# Designing a minibinder for a Bacillaceae glyoxalase-domain protein

The target is a glyoxalase/fosfomycin resistance/dioxygenase domain-containing protein from Bacillaceae.

Target sequence: MKTLNIHHVGFEVKSQELTRFIYEKYLGFRTEQYMELEGEKIVFLVNDRLRIELIENGRIDEKGLYEAHICFETDCLQILNEKDVSILEGPIRMGNGWTIVFIEGNNGERIELLKRI

Starting binder sequence: SPNKERMDELAAQLIDTAAKLKAAKAKGKKADKAEIERLTFKALSITKQLLDVIKKSDDDSQPYLLVIALALIEVFKPIAKNQ

Here is the predicted structure of the unmutated complex.
Amino acid sequence: MKTLNIHHVGFEVKSQELTRFIYEKYLGFRTEQYMELEGEKIVFLVNDRLRIELIENGRIDEKGLYEAHICFETDCLQILNEKDVSILEGPIRMGNGWTIVFIEGNNGERIELLKRI
Amino acid sequence: SPNKERMDELAAQLIDTAAKLKAAKAKGKKADKAEIERLTFKALSITKQLLDVIKKSDDDSQPYLLVIALALIEVFKPIAKNQ
């Protein structure tokens, strides 16, 4: 844990409106960044030390089903060389030089690893 | 430290509330929506209080941020799907 810091918590949503209202108006978050990654609209909301990623896509049905993940920032992606690590998606090199990868935790969690350089 | 003691207390409350919320949402069509609403507001209130104390604290915030992250996942998770 000391070598891994939380970068954000991500949620896939059909529409950002209500979720953003709760974070912005009640929890005091503010918009940090807008971006688009592989056709998905992404908003980062921040409150001092906690960052929330909202990923809007049209694949989520009307009942609001979504996936969530926790992203940890790391200096090193050598964990991907371990034989027991299950890669769900990536590695993806982003235009800003970051590398991201999604792995599955031991209890089925969706975990993102982010290396900035 | 008083801030660490307060953060520990709030984190314990948030873990308990999130667990109850998870269980309530797992009931699907039998879910008590009033109870879910109550637990949701409680979880959000505790989260706000914990974030406020984290701002004031020099202690390592990572364990508390993880608790908050997991609780927020439960808050925004939909009630279990039914047919």

All structures and binding effects here are computed, not measured.

## Variant 1

Q: What's the predicted effect of the binder substitution Asn82→Gln on binding?

A: Neutral. Neither amide holds a lasting contact with the target from this loop position, so the extra length probably has nothing to act on. The starting design stays.

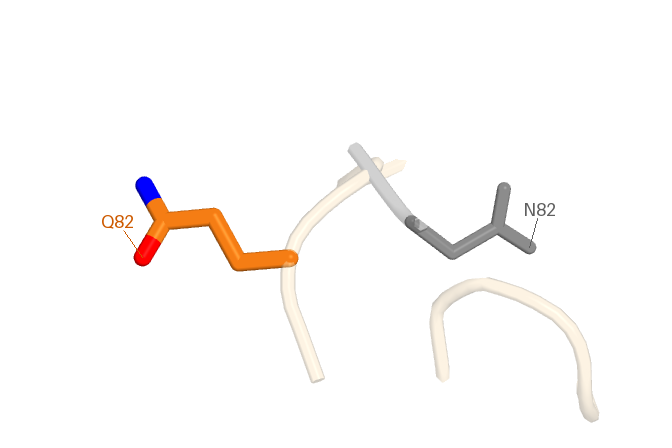
Asn82→Gln, with the old binder overlaid on the new pose, old side chain gray and new orange; target residues, otherwise blue, are too distant to appear. Only one of the repeated predictions is pictured each time, with dashes for its possible hydrogen bonds; only those that persist from model to model count as bonds in the text.

## Variant 2

Q: Is predicted binding enhanced by Leu70→Ile/Phe76→Leu?

A: No, diminished, and both are discarded. In helix 3, the new isoleucine only grazes target Ile70, which the leucine rested against. Binder Leu76 keeps target Phe11, Thr19 and Tyr23 but loses target Ile22, as does binder Leu44. Looser packing may be responsible, though neither substitution is isolated.

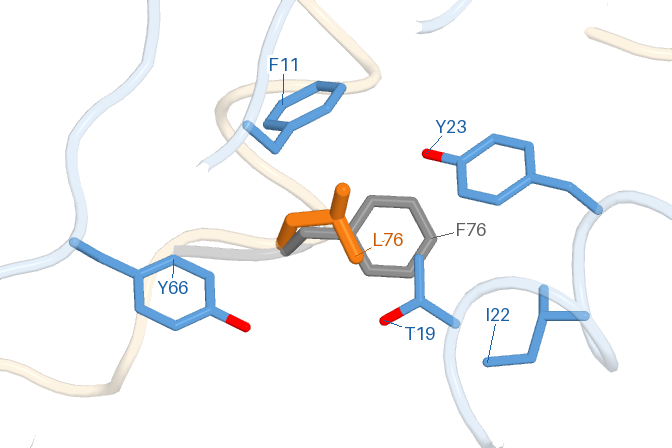
Phe76→Leu with target Phe11, Thr19, Ile22, Tyr23 and Tyr66.

## Variant 3

Q: Would you expect Leu65→Gly to help this binder engage the target?

A: No, it should hinder engagement severely. Leu65 in helix 3 lies against target Arg49; with glycine, the binder cannot be placed reliably. Glycine removes the side chain and tends to destabilize helices, and either could matter. Leu65 stays.

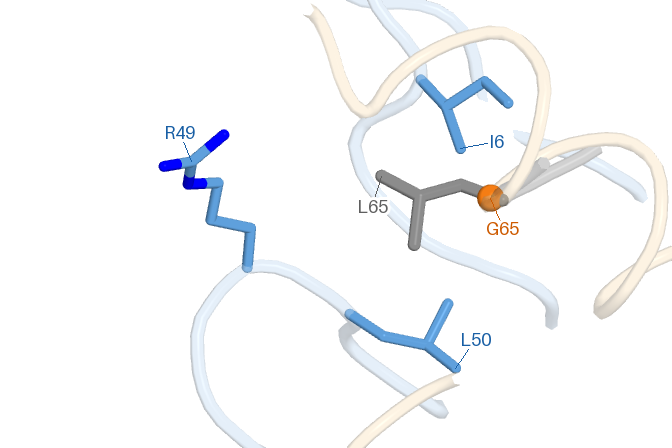
Leu65→Gly with target Ile6, Arg49 and Leu50.

## Variant 4

Q: Judge the Phe76→Gln variant: does predicted binding drop?

A: No, it climbs, making this the best design so far. Glutamine in helix 3 gives up the ring's contacts with target Thr19 and Ile22, but still meets target Phe11 and Tyr23 and adds a hydrogen bond to that tyrosine. Binder Leu72 also gains target Phe11. A polar partner for the tyrosine may be worth more here than nonpolar bulk.

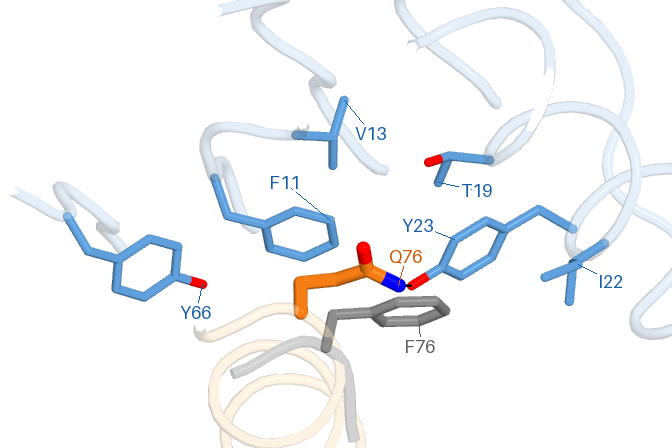
Phe76→Gln with target Phe11, Val13, Thr19, Ile22, Tyr23 and Tyr66.

## Variant 5

Q: How does Lys48→Tyr/Ala69→Gly affect modelled binding?

A: Negatively, and by a wide margin. In helix 2, position 48 shifts from target Tyr26 to Leu27, and binder Leu44 loses that tyrosine too. In helix 3, Ala69 fits against target Val9 and Ile70, whereas glycine only brushes the valine. Either helix could account for the loss, and neither substitution is kept.

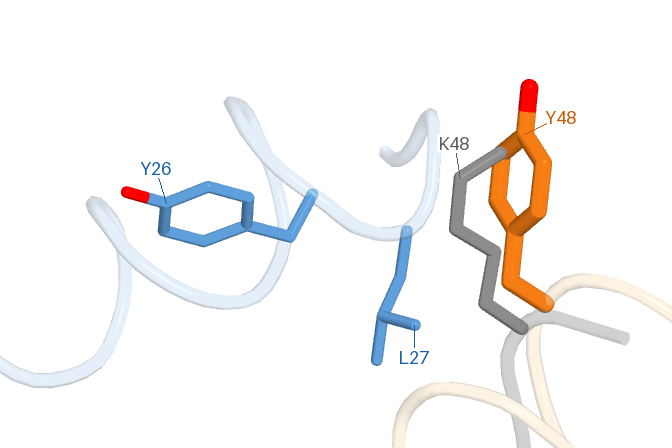
Lys48→Tyr with target Tyr26 and Leu27.

## Variant 6

Q: Is computed binding enhanced by Ile54→Val?

A: No, essentially unaltered. Both side chains lean on target Arg49 from helix 2, suggesting that isoleucine's extra carbon adds little. Ile54 stays.

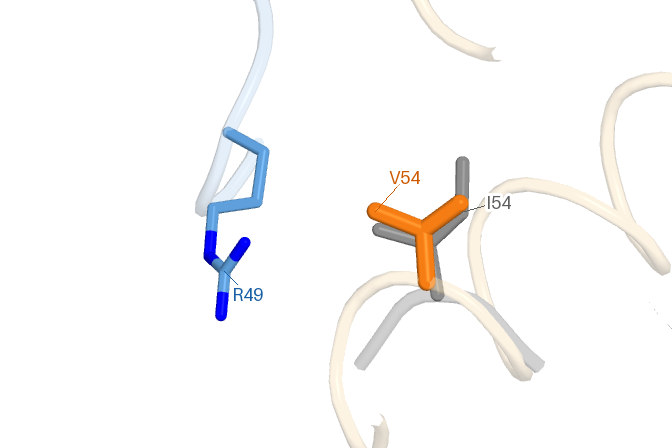
Ile54→Val with target Arg49.

## Variant 7

Q: Would you expect Leu44→Gln/Pro78→Lys to help engagement?

A: No, it is predicted to hinder it greatly, and both are dropped. Leu44 in helix 2 covers target Ile22 and Tyr26, while glutamine merely skims target Ile22 and Leu27. In the binder's loop, replacing Pro78 keeps target Tyr66 but loses target Ile60. That tyrosine also loses its contact with binder Lys77 and its hydrogen bond to the backbone of binder Ile73. Polarity on a hydrophobic patch and a more flexible loop are both plausible causes.

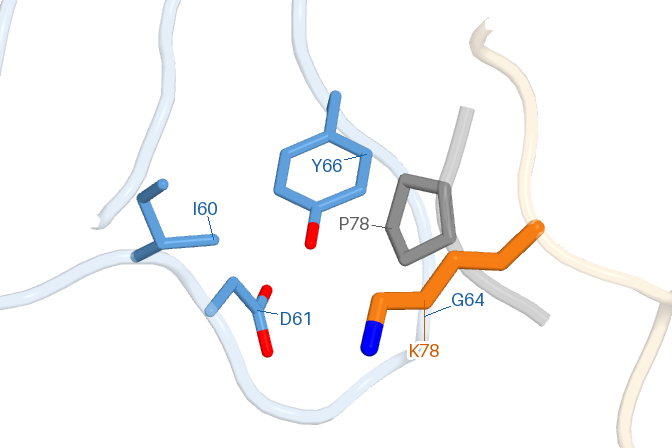
Pro78→Lys with target Ile60, Asp61, Gly64 and Tyr66.

## Variant 8

Q: Judge the Leu44→Glu variant: does modelled binding drop?

A: Yes, it drops, so Leu44 remains. Glutamate loses target Tyr26 and hardly reaches target Ile22 and Leu27, probably because a charge is poorly accommodated on this nonpolar surface. Farther off, binder Leu72 leaves target Phe11, and target Tyr66 loses binder Lys77 and the hydrogen bond to binder Ile73. A new hydrogen bond between binder Lys55 and target Asn47 does not compensate.

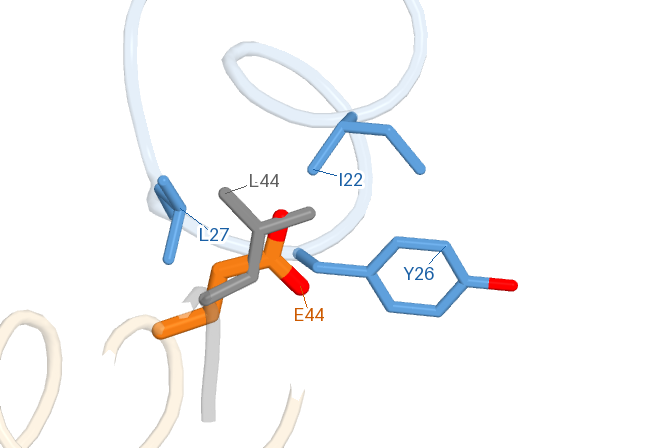
Leu44→Glu with target Ile22, Tyr26 and Leu27.

## Variant 9

Q: What's the predicted effect of Leu44→Phe/Lys77→Arg on binding?

A: Positive, and both join the best design so far. Phenylalanine keeps target Ile22 and Tyr26 and extends to target Tyr23 and Leu27. Arginine in the loop rests on target Tyr66, as lysine did. Binder Ile73 gains packing against that tyrosine, while binder Gln76 loses its packing against target Tyr23 but keeps the hydrogen bond. Broader hydrophobic coverage is an appealing explanation, but the credit belongs to the pair.

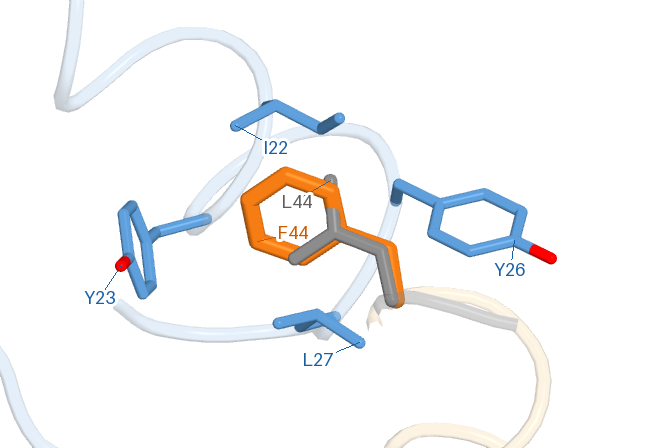
Leu44→Phe with target Ile22, Tyr23, Tyr26 and Leu27.

## Variant 10

Q: Is predicted binding enhanced by Ser57→Ala?

A: No, essentially unaltered. This loop serine only grazes target Arg49, and alanine makes no persistent contact, so there seems little to lose. Ser57 stays.

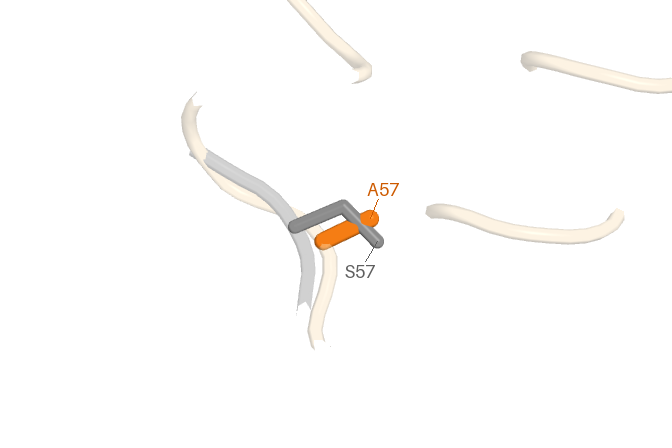
Ser57→Ala, with no target residue near enough to draw.

## Variant 11

Q: Would you expect Ser61→Asp to help this binder engage the target?

A: No, modelled engagement seems unaffected, and Ser61 is retained. Aspartate in helix 3 turns a glancing contact with target Arg49 into a salt bridge. The cost of pulling water away from the charges may cancel their attraction.

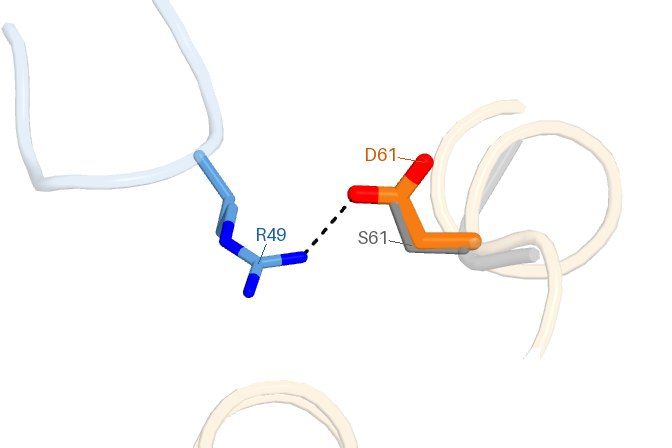
Ser61→Asp with target Arg49.

## Variant 12

Q: Judge Leu66→Asn/Lys81→Asn: does computed binding drop?

A: Yes, it drops, and the pair is set aside. Leu66 in helix 3 sits against target Ile6, whereas asparagine only skims target Ile6 and Phe72. In the loop, Lys81 lies along target Asp61 and Glu62 and hydrogen-bonds to the aspartate's backbone; its replacement just brushes that stretch. Either loss might outweigh the new packing of binder Gln62 on target Ile6 and binder Gln76 on target Tyr23.

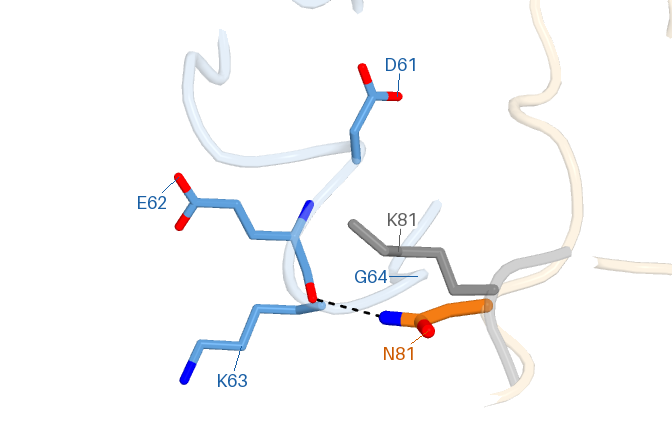
Lys81→Asn with target Asp61, Glu62, Lys63 and Gly64.

## Variant 13

Q: What does Phe44→Asp do to predicted binding?

A: Negative is the word, and strongly so. The ring spans target Ile22, Tyr23, Tyr26 and Leu27, while the aspartate variant yields no trustworthy bound arrangement. As with glutamate, a carboxylate appears ill suited to this hydrophobic patch. Phe44 stays.

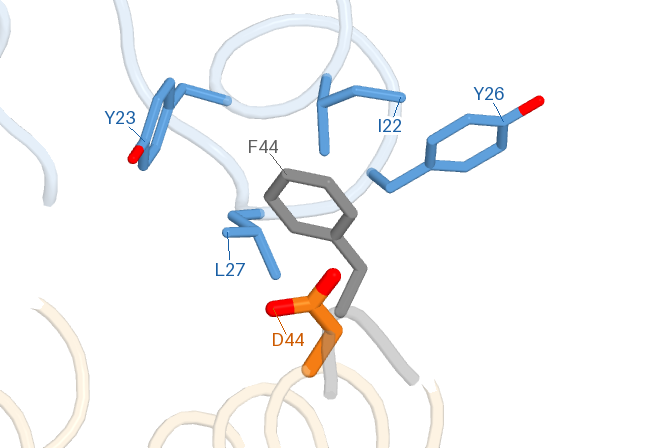
Phe44→Asp with target Ile22, Tyr23, Tyr26 and Leu27.

## Variant 14

Q: Is modelled binding enhanced by Ile73→His?

A: No, sharply diminished, so Ile73 is kept. From helix 3, isoleucine nestles among target Val9, Tyr66, Ala68 and Ile70. Histidine reaches target Phe11 and still hydrogen-bonds to target Tyr66, but loses target Val9 and Ile70. Binder Ala69 and Leu70 also leave target Ile70, and binder Arg77 leaves target Tyr66. The polar ring probably stops the helix from seating against the target's nonpolar strands.

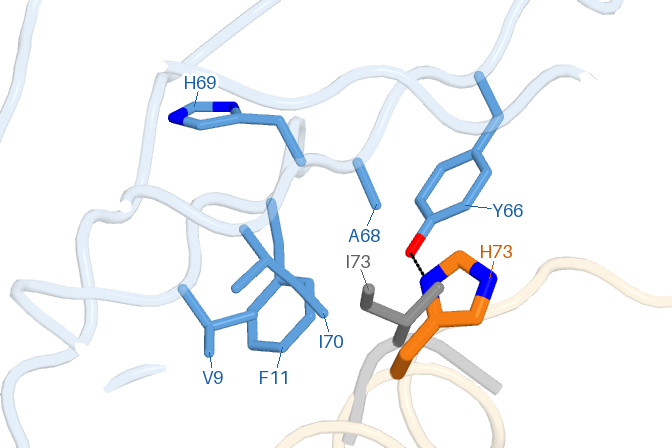
Ile73→His with target Val9, Phe11, Tyr66, Ala68, His69 and Ile70.

## Variant 15

Q: Would you expect Leu51→Met to help engagement?

A: No, predicted engagement seems unaffected. Leucine in helix 2 scarcely meets target Phe29 and Asn47, while flexible methionine settles against target Phe29 and Leu50. The closer fit brings no evident benefit, and the contacts do not say why. Leu51 stays.

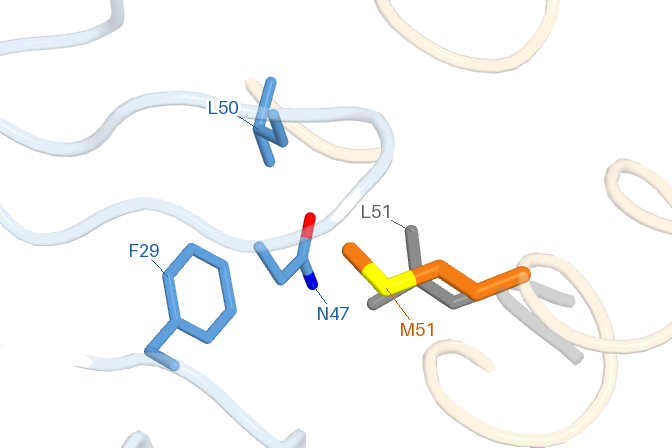
Leu51→Met with target Phe29, Asn47 and Leu50.

## Variant 16

Q: Judge Lys81→Asn on its own: does predicted binding drop?

A: No, it holds steady, and the best design so far is unchanged. Asparagine gives up the packing against target Asp61 and Glu62 and the backbone hydrogen bond, so these appear dispensable. That points to Leu66→Asn as the likelier cause of the decline in variant 12.

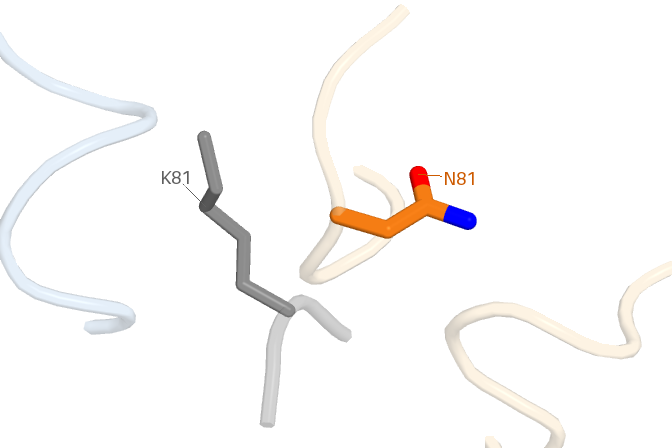
Lys81→Asn, with the old binder overlaid on the new pose and no target residue near enough to draw.

## Variant 17

Q: What's the computed effect of Leu51→Tyr/Arg77→Ser on binding?

A: Negative, so neither is carried forward. Tyrosine trades faint contacts with target Phe29 and Asn47 for packing against target Leu27, Arg49 and Leu50, and serine still meets target Tyr66. Binder Lys48 loses target Leu27, while binder Gln76 regains packing on target Tyr23. The bulky ring may displace Lys48, or serine may offer less surface than arginine; the pair leaves this unresolved.

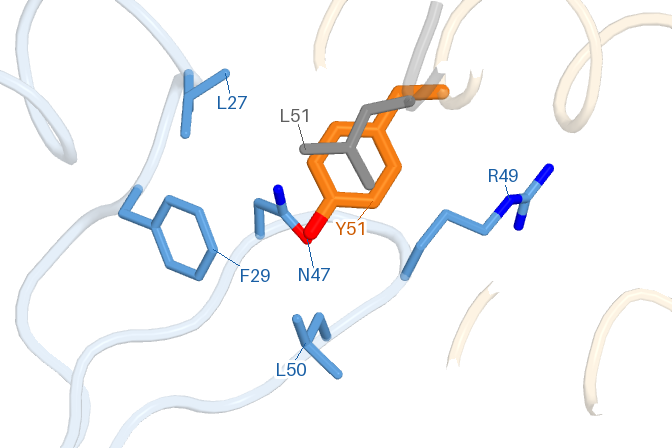
Leu51→Tyr with target Leu27, Phe29, Asn47, Arg49 and Leu50.

## Variant 18

Q: Is predicted binding enhanced by Phe44→Trp?

A: No, essentially unaltered, and Phe44 remains. Tryptophan holds target Ile22 and Leu27 but loses target Tyr23 and Tyr26. Binder Thr47 and Lys48 lose target Leu27 and Tyr26 respectively, while binder Leu51 gains target Phe29 and Leu50. The larger ring seems to redistribute packing along helix 2 without improving it.

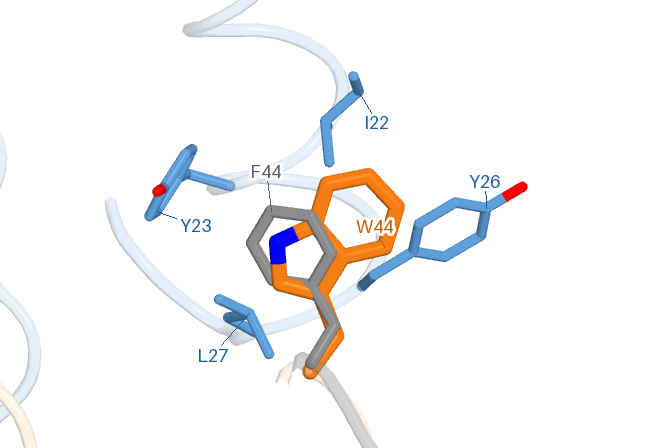
Phe44→Trp with target Ile22, Tyr23, Tyr26 and Leu27.

## Variant 19

Q: Would you expect Phe44→Leu/Gln76→His to help this binder engage the target?

A: No, computed engagement seems unaffected, and neither is adopted. Leucine only grazes target Leu27, and binder Thr47 and Lys48 again lose target Leu27 and Tyr26 respectively. Histidine preserves the contact with target Phe11 and the hydrogen bond to target Tyr23, adding packing on that tyrosine and target Val13. Binder Leu51 gains target Phe29. Gains may offset losses, or both substitutions may be nearly neutral.

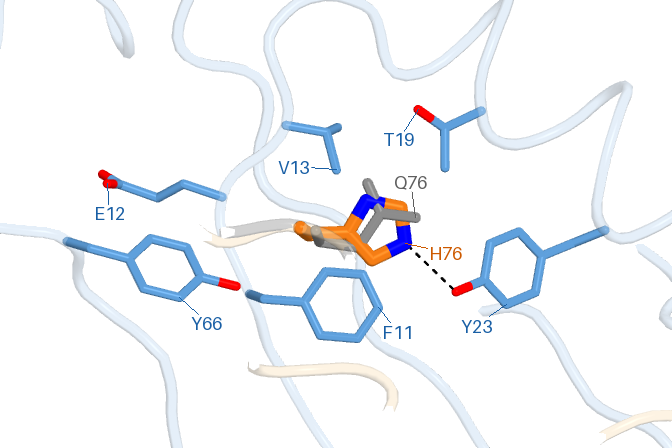
Gln76→His with target Phe11, Glu12, Val13, Thr19, Tyr23 and Tyr66.

## What this target wants from a binder

The best design overall is variant 9, which carries Leu44→Phe/Phe76→Gln/Lys77→Arg. It is predicted to bind far better than the start, with a confidently modelled interface.

Final sequence: SPNKERMDELAAQLIDTAAKLKAAKAKGKKADKAEIERLTFKAFSITKQLLDVIKKSDDDSQPYLLVIALALIEVQRPIAKNQ

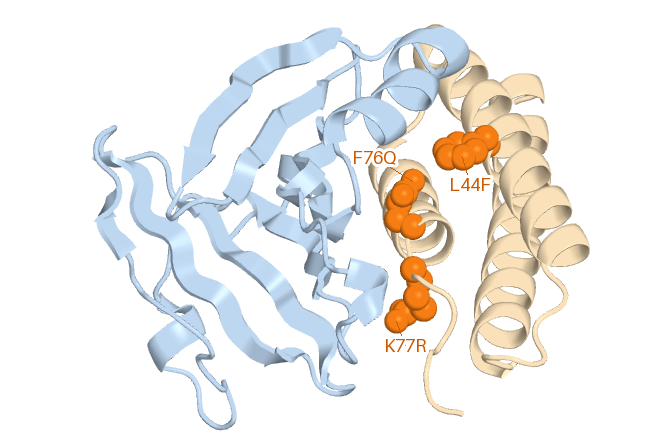
The final complex, target pale blue and binder pale orange, with side chains that differ from the start as orange spheres.

The predictions favor a large hydrophobic side chain at binder position 44, facing target Ile22, Tyr23, Tyr26 and Leu27; phenylalanine and tryptophan serve about equally. On binder helix 3, they favor Ile73 against the target's nonpolar strands, Leu65 beside target Arg49 and probably Leu66 on target Ile6. Binder position 76 seems to want a hydrogen-bonding partner for target Tyr23, such as glutamine or perhaps histidine.

They disfavor acidic residues at binder position 44, glycine at 65 and histidine at 73. Binder Lys48, Ala69, Leu70, Arg77 and Pro78 are prudent to keep, although their replacements fare worse only as tested in pairs. The single substitutions at binder positions 51, 54, 57, 61, 81 and 82 change little, even when they add a salt bridge or remove a hydrogen bond. The predictions therefore favor securing the hydrophobic core of the interface over adding contacts around it.